# Reworking a minibinder against a bacterial GCN5-related N-acetyltransferase

The target was a bacterial GCN5-related N-acetyltransferase.

Target sequence: MTSTWPKRLHIRPLTTADARDIADWRYGGDWSIYDSRPEDGLLQAADGYWAVTGAEDGSLVGFCCLGFDARVPGLVKAEGVEDLGVGMRPRFTGSGHGPAFAAAVVAFARAHSGKPRLRAVVQSWNTRSLRLFQSLGFVEDGVHVCVEGGREVEYTVLVCG

Starting binder sequence: SILREILNVYEPILRGMREILRALRQLRAVLGEGNPEVNQAIKDIIKAFKAVKATYNEINRLEDAERRARQ

Co-folded model of the target and the binder:
Amino acid sequence: MTSTWPKRLHIRPLTTADARDIADWRYGGDWSIYDSRPEDGLLQAADGYWAVTGAEDGSLVGFCCLGFDARVPGLVKAEGVEDLGVGMRPRFTGSGHGPAFAAAVVAFARAHSGKPRLRAVVQSWNTRSLRLFQSLGFVEDGVHVCVEGGREVEYTVLVCG
Amino acid sequence: SILREILNVYEPILRGMREILRALRQLRAVLGEGNPEVNQAIKDIIKAFKAVKATYNEINRLEDAERRARQ
């Protein structure tokens, strides 16, 4: 286990071992809404999941997903739009690594997708993530509310492109 | 496109299967890890999900190829 943020990031297809690791991630407190669920062991590269790792030591520091799993219930797939979801290992959150992480993932998503626009949804209370995506050129494109785990969840919809 | 419409039909089905799996795992926690009917139901839903997702992934690949051909 490494406690330090890697100097360089590498993005590669998610493996079964990565999915098992991610299934155990816990964020704590109000952030526990982001905790991995038991069904997350179904995450696979064929489902659009990518591991974000340290380039030198291969340590798993986060993931991103493109497509279906990046959408939330009720958000309709749109032509010319790639949906992007991200997750950083809990121990690295809140430590100033967000900008480098998000920049790498967004650059990867643009290069990999080939679509003119990216779309991300962020829970509306998560102002740090909203500001982070906005700093990368995303702009607010509305609010989406859906039911997850028996309660309403409000998302801010962000679009870049 | 027709392919995108088909994908939009598949998505709630896949989400429903995930909710069924979640419910079955909760039931197993209540009834005990050794209940053979619940264990079999979990195996069955995982197998069905993977089959439907494989079809979804193939249709999605075809839709993406069709989109790229228009560029």

Nothing here was measured experimentally; all structures and binding effects are computational predictions.

## Candidate 1

Changing the binder's lysine 53 to glutamate and glutamine 71 to aspartate was predicted to be deleterious. Lys53, in helix 2, had rested against target Phe68 and formed a salt bridge with target Asp47, while Gln71 had no stable contact. The candidate could not be placed reliably on the target, plausibly because Glu53 and Asp47 would repel each other. The starting design remained the parent sequence.

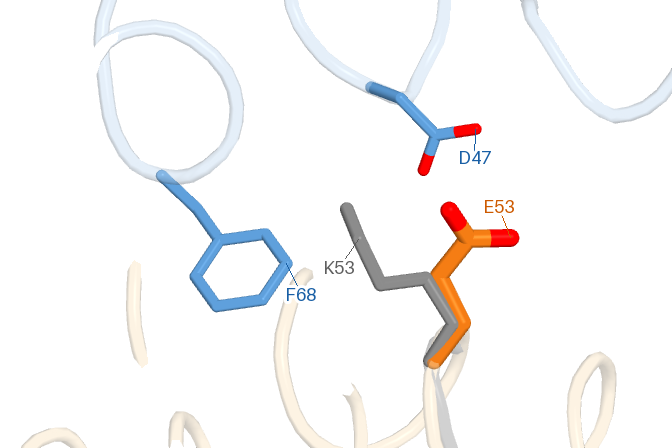
Lysine 53 (gray) to glutamate (orange), overlaid on the parent's pose near target Asp47 and Phe68 (blue). These views use one predicted model apiece and draw its polar contacts as dashes; the text counts only contacts that most of the models share.

## Candidate 2

With glutamate 11 changed to arginine and glutamine 71 to glutamate, the binder underperformed in silico. Glu11, in helix 1, had touched target Phe68 and paired with target Arg71. No dependable binding pose emerged, and the likely problem was an attraction turned into repulsion between arginines.

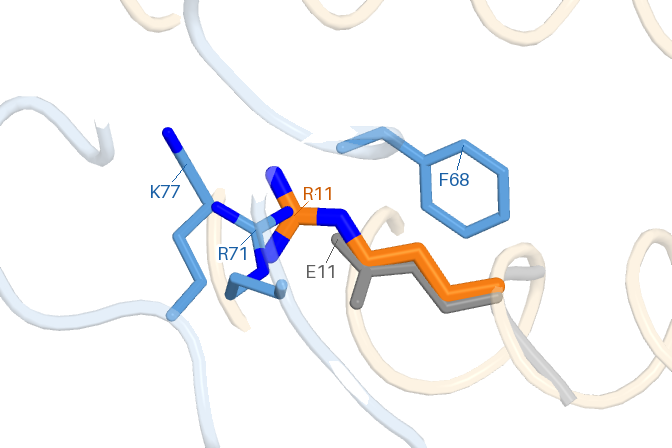
Glutamate 11 to arginine, overlaid on the parent's pose near target Phe68, Arg71 and Lys77.

## Candidate 3

Glutamate 11 to tyrosine, combined with arginine 18 to leucine, was predicted to be deleterious. The original helix 1 residues had formed salt bridges with target Arg71 and Asp69, respectively. Uncharged side chains cannot supply those pairings, which may explain why the pose became uncertain.

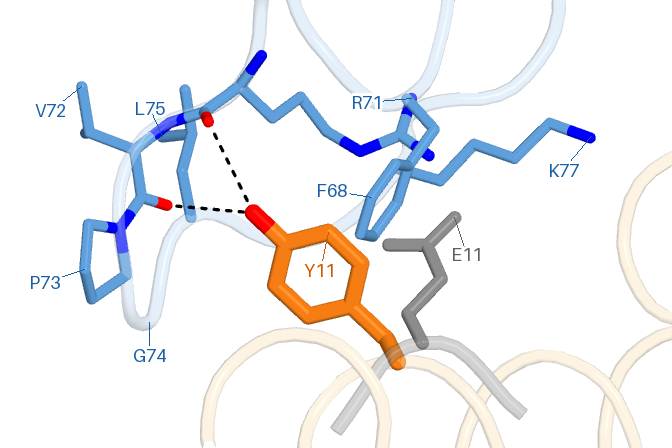
Glutamate 11 to tyrosine, with target Phe68, Arg71 and Lys77.

## Candidate 4

The binder carrying glutamate 11 to glutamine and arginine 68 to lysine underperformed in silico. Its position on the target was unresolved. Arg68 had only grazed target Ser113, so suspicion fell on Gln11, which kept glutamate's approximate shape but lacked the charge that complemented target Arg71.

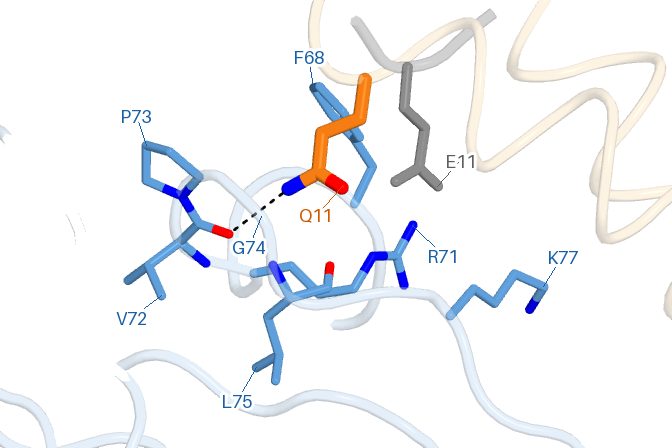
Glutamate 11 to glutamine, beside target Phe68 and the Arg71 loop.

## Candidate 5

Arginine 22 to aspartate and phenylalanine 49 to methionine were together predicted to be neutral. In helix 1, Asp22 gave up both a salt bridge to target Glu39 and an unfavorable proximity to target Arg37, effects that may have canceled. In helix 2, Met49 preserved hydrophobic contact with target Leu42. The pose shifted, and neither replacement was kept.

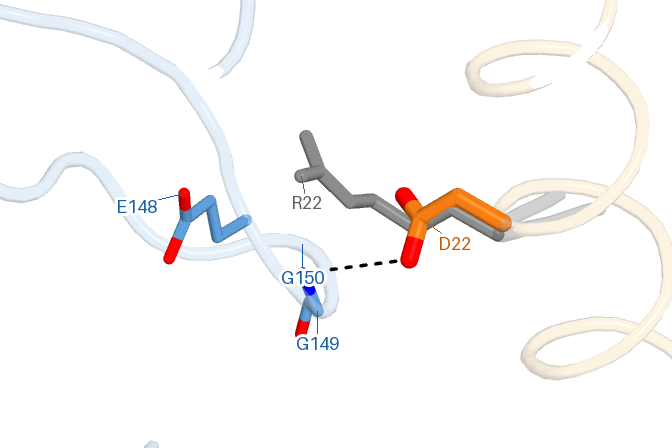
Arginine 22 to aspartate near target Glu148, Gly149 and Gly150, with the old binder overlaid on the new pose.

## Candidate 6

Changing arginine 15 to glutamate and lysine 53 to arginine gave a binder that far outperformed the parent sequence in silico. Arg15 had lain against target Phe68, Val72 and Pro73, but close to the like-charged Arg71. In a shifted pose, Glu15 instead hydrogen-bonded to the backbone of target Gly74.

Arg53 bridged to both Asp47 and Asp69 on the target and hydrogen-bonded to its Leu42 backbone, a role suited to arginine's broad guanidinium group. Reduced repulsion and this richer network could both have helped. This candidate became the parent sequence.

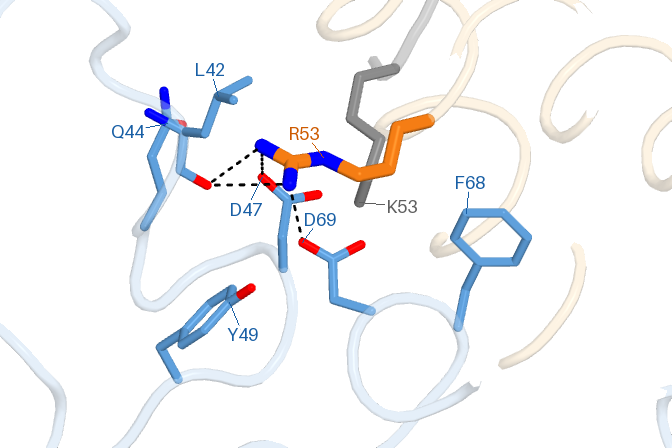
Lysine 53 to arginine, among target Leu42, Asp47, Phe68 and Asp69.

## Candidate 7

Arginine 28 to glutamate, together with lysine 50 to phenylalanine, was predicted to be strongly deleterious. Arg28 had sat near target Arg37, so reversing its charge looked reasonable, while Lys50 had leaned on target Leu42. A rigid ring may have fitted poorly there, but without a trustworthy pose the cause stayed unclear.

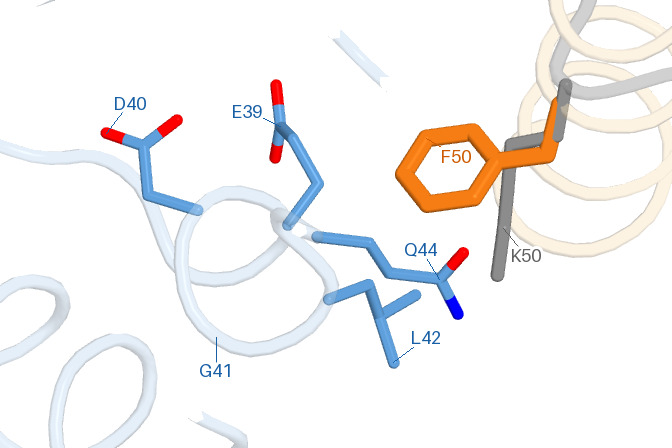
Lysine 50 to phenylalanine, beside target Asp40, Gly41 and Leu42.

## Candidate 8

This candidate changed leucine 14 to phenylalanine and arginine 53 to lysine, and underperformed by a wide margin in silico. Phe14 still touched target Phe68, and Lys53 still paired with target Asp47 and Asp69. However, the hydrogen bond to the target's Leu42 backbone disappeared, and binder Phe49 lost contact with Leu42 as the pose moved. Charge alone may have been insufficient at position 53, or the larger Phe14 may have displaced the binder.

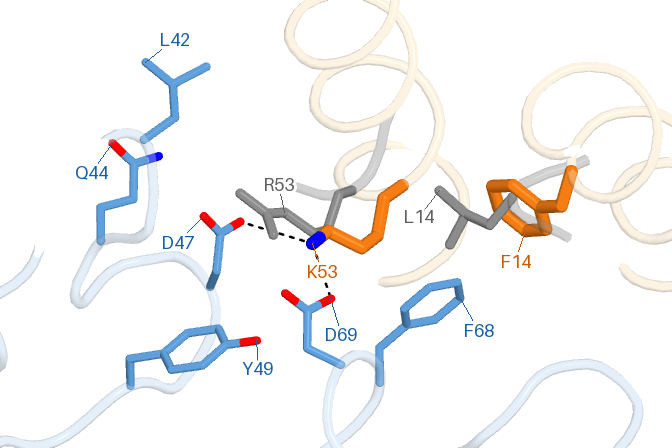
Arginine 53 to lysine and leucine 14 to phenylalanine, with target Leu42, Asp47, Phe68 and Asp69.

## Candidate 9

The prediction for arginine 18 to methionine plus lysine 50 to methionine was deleterious. The methionines maintained contact with target Phe68 and Leu42, respectively, but Met18 could not reproduce arginine's hydrogen bond to the target's Arg71 backbone. The binder also shifted, and Glu15 and Arg53 lost their bonds to the target backbone, suggesting that packing alone did not hold it in register.

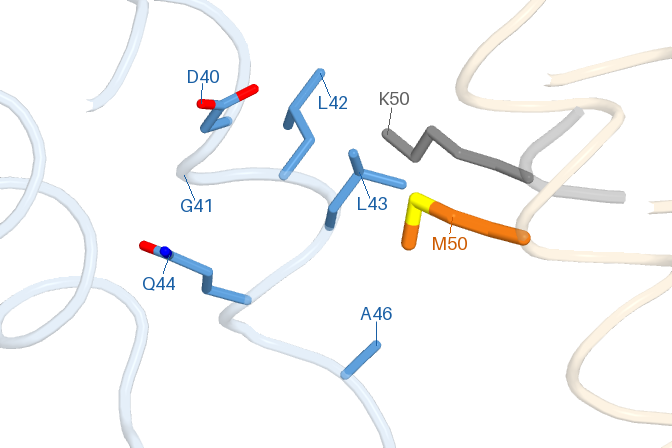
Lysine 50 to methionine, near target Gly41, Leu42 and Gln44.

## Candidate 10

After glutamate 15 was changed to threonine and phenylalanine 49 to tryptophan, the binder greatly underperformed in silico. Thr15 touched target Pro73 but lacked the hydrogen bond to Gly74. Trp49 stayed against target Leu42 while losing Phe68. Binder Arg53 also let go of the Leu42 backbone, perhaps disturbed by the larger ring one helical turn away.

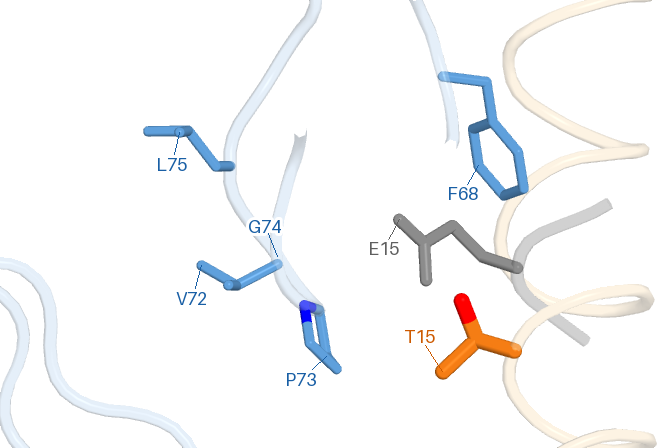
Glutamate 15 to threonine, alongside target Val72, Pro73 and Gly74.

## Candidate 11

Leucine 7 to aspartate with isoleucine 46 to tyrosine was predicted to be deleterious. Asp7 gained a salt bridge to target Lys77 where leucine had no steady partner, and position 46 traded target Asp40 for Glu39 and Leu42. Yet binder Phe49 and Arg53 both lost their hold on Leu42. The new contacts may have come at the expense of more useful ones.

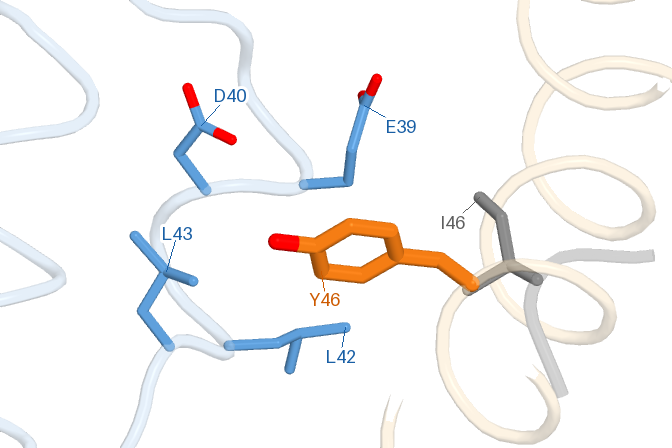
Isoleucine 46 to tyrosine, with target Glu39, Asp40 and Leu42.

## Candidate 12

Pairing arginine 18 to lysine with tyrosine 56 to isoleucine produced a binder that severely underperformed in silico. Both original residues had contacted target Phe68, one from each helix, and Arg18 had also bonded to the target's Arg71 backbone. No convincing pose was found; the shorter replacements may have failed to reach this patch.

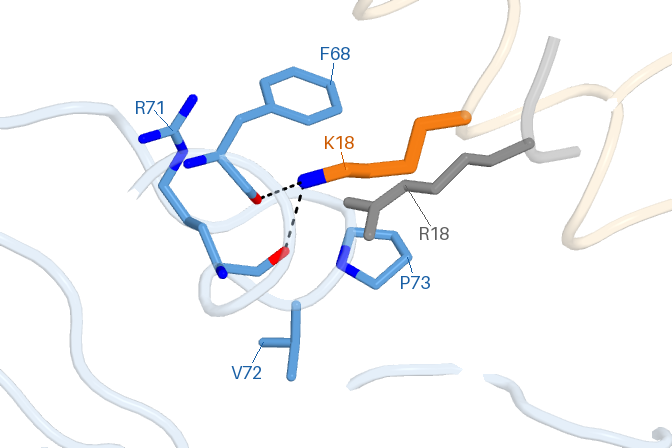
Arginine 18 to lysine, near target Phe68, Arg71 and Pro73.

## Candidate 13

Glutamate 15 to glutamine and arginine 53 to glycine were jointly predicted to be highly deleterious. The pose was too uncertain to tell whether Gln15 retained the bond to target Gly74. Glycine seemed the likelier culprit, since it removed the side chain linking target Leu42, Asp47 and Asp69, and it tends to destabilize helices.

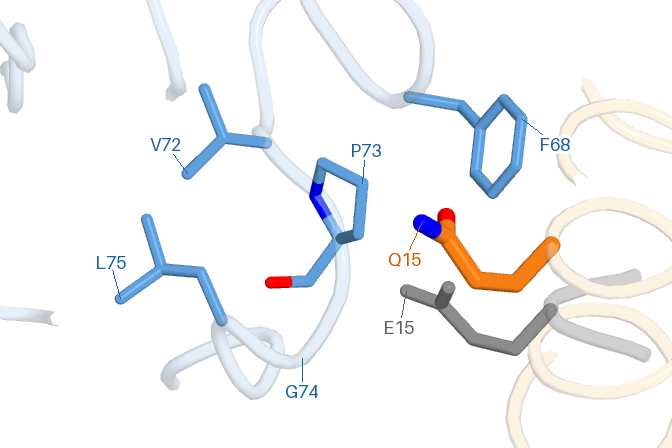
Glutamate 15 to glutamine, beside target Phe68, Pro73 and Gly74.

## Candidate 14

With glutamate 15 changed to phenylalanine and glutamate 63 to aspartate, the binder outperformed the parent sequence in silico. Phe15 exchanged the hydrogen bond to target Gly74 for packing against Phe68, Arg71, Val72 and Pro73. This largely nonpolar patch plausibly suited an uncharged ring.

In helix 2, Asp63 formed a salt bridge with target Lys77, whereas Glu63 had made no lasting contact. Either replacement could have driven the gain, and both were carried into the new parent sequence.

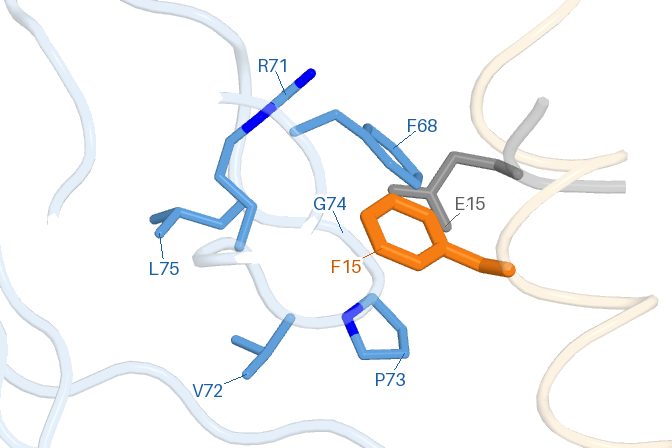
Glutamate 15 to phenylalanine, with target Phe68, Arg71, Val72 and Pro73.

## Candidate 15

A deleterious effect was predicted for arginine 28 to proline with isoleucine 42 to methionine. Pro28 removed a positive charge near target Arg37, and binder position 42 had no consistent contact before or after. Elsewhere, binder Glu33 lost its salt bridge to Arg37, and Lys50 its bond to the target's Gly41 backbone. Proline may have distorted helix 1 and the following loop.

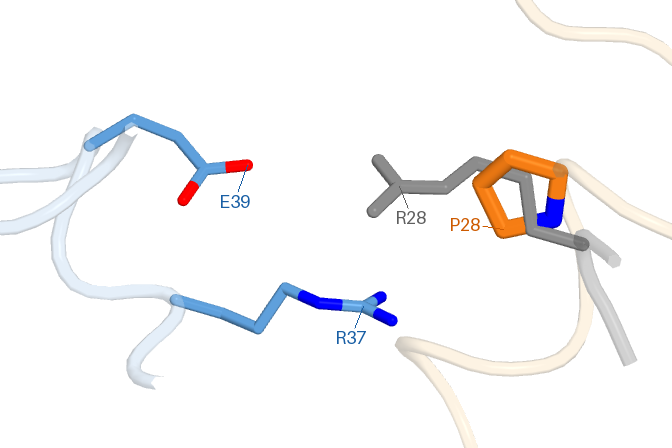
Arginine 28 to proline, near target Arg37 and Glu39.

## Candidate 16

The combination of phenylalanine 15 to tyrosine and aspartate 64 to glutamate underperformed in silico. Tyr15 gained a hydrogen bond to the target's Val72 backbone but stopped packing against Arg71. Glu64 retained salt bridges to target Lys77 and Lys115, while neighboring Asp63 lost its own to Lys77. Even these small additions may have unsettled nearby contacts.

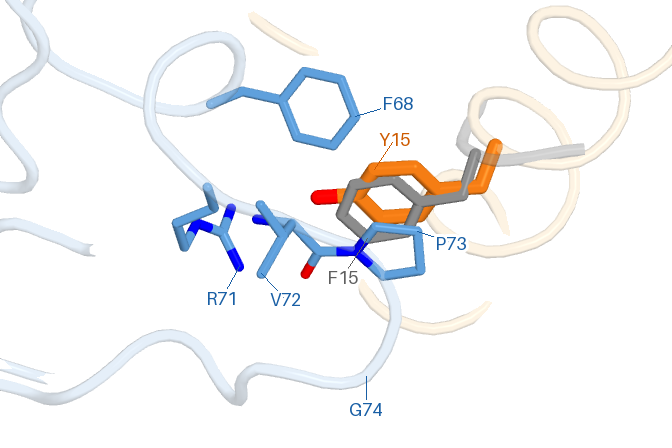
Phenylalanine 15 to tyrosine, alongside target Phe68, Arg71, Val72 and Pro73.

## Candidate 17

Changing arginine 53 to lysine and tyrosine 56 to lysine was predicted to be strongly deleterious. Lys53 kept the salt bridges to target Asp47 and Asp69 but again missed the Leu42 backbone. Lys56 still touched target Phe68, yet lost tyrosine's hydrogen bond to Arg71. Both missing bonds may have mattered, and the parent sequence was retained.

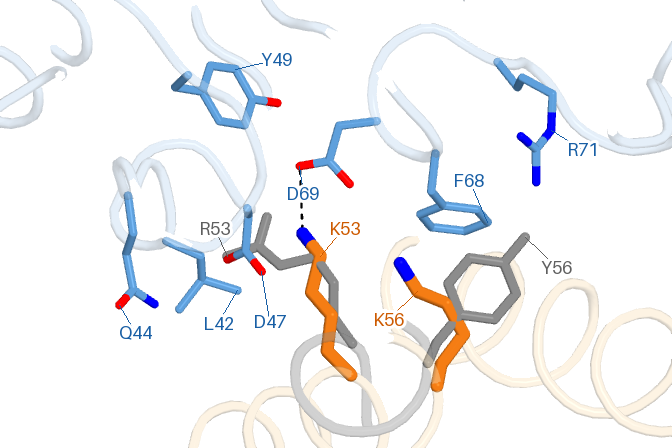
Arginine 53 and tyrosine 56 each to lysine, with target Leu42, Asp47, Phe68, Asp69 and Arg71.

## The best design and what the predictions favor

Candidate 14 ranked highest and far outperformed the starting design in silico, differing from it by Phe15, Arg53 and Asp63.

Final binder sequence: SILREILNVYEPILFGMREILRALRQLRAVLGEGNPEVNQAIKDIIKAFKAVRATYNEINRLDDAERRARQ

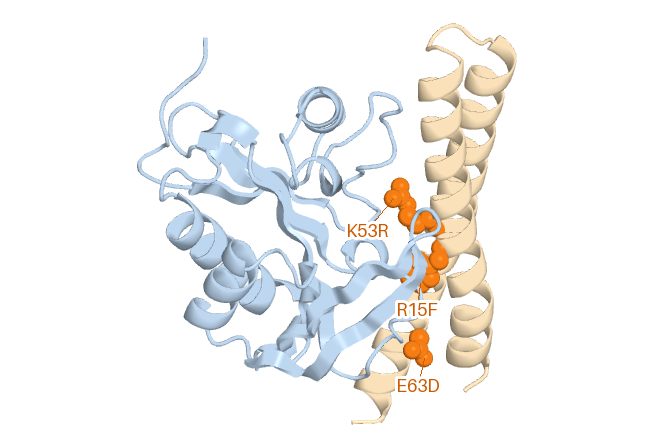
The final complex, with the target pale blue, the binder pale orange and side chains that differ from the start as orange spheres.

Because replacements came in pairs, preferences at individual positions are inferences. Around target Phe68 and the Arg71 loop, the predictions favored hydrophobic or aromatic packing from binder Leu14, Phe15 and Tyr56, supported by an acidic Glu11 and a hydrogen-bonding Arg18. At binder position 53 they favored arginine, which engaged target Asp47, Asp69 and the Leu42 backbone together, with Phe49 and Lys50 packed against Leu42. Acidic side chains at binder positions 63 and 64 complemented target Lys77 and Lys115.

The predictions argued against removing the charge at binder position 11, replacing Arg18 or Arg53 even with lysine, adding bulky rings at 46 or 50, and putting proline into helix 1. Overall, they favored new contacts that left the network around Arg53 intact.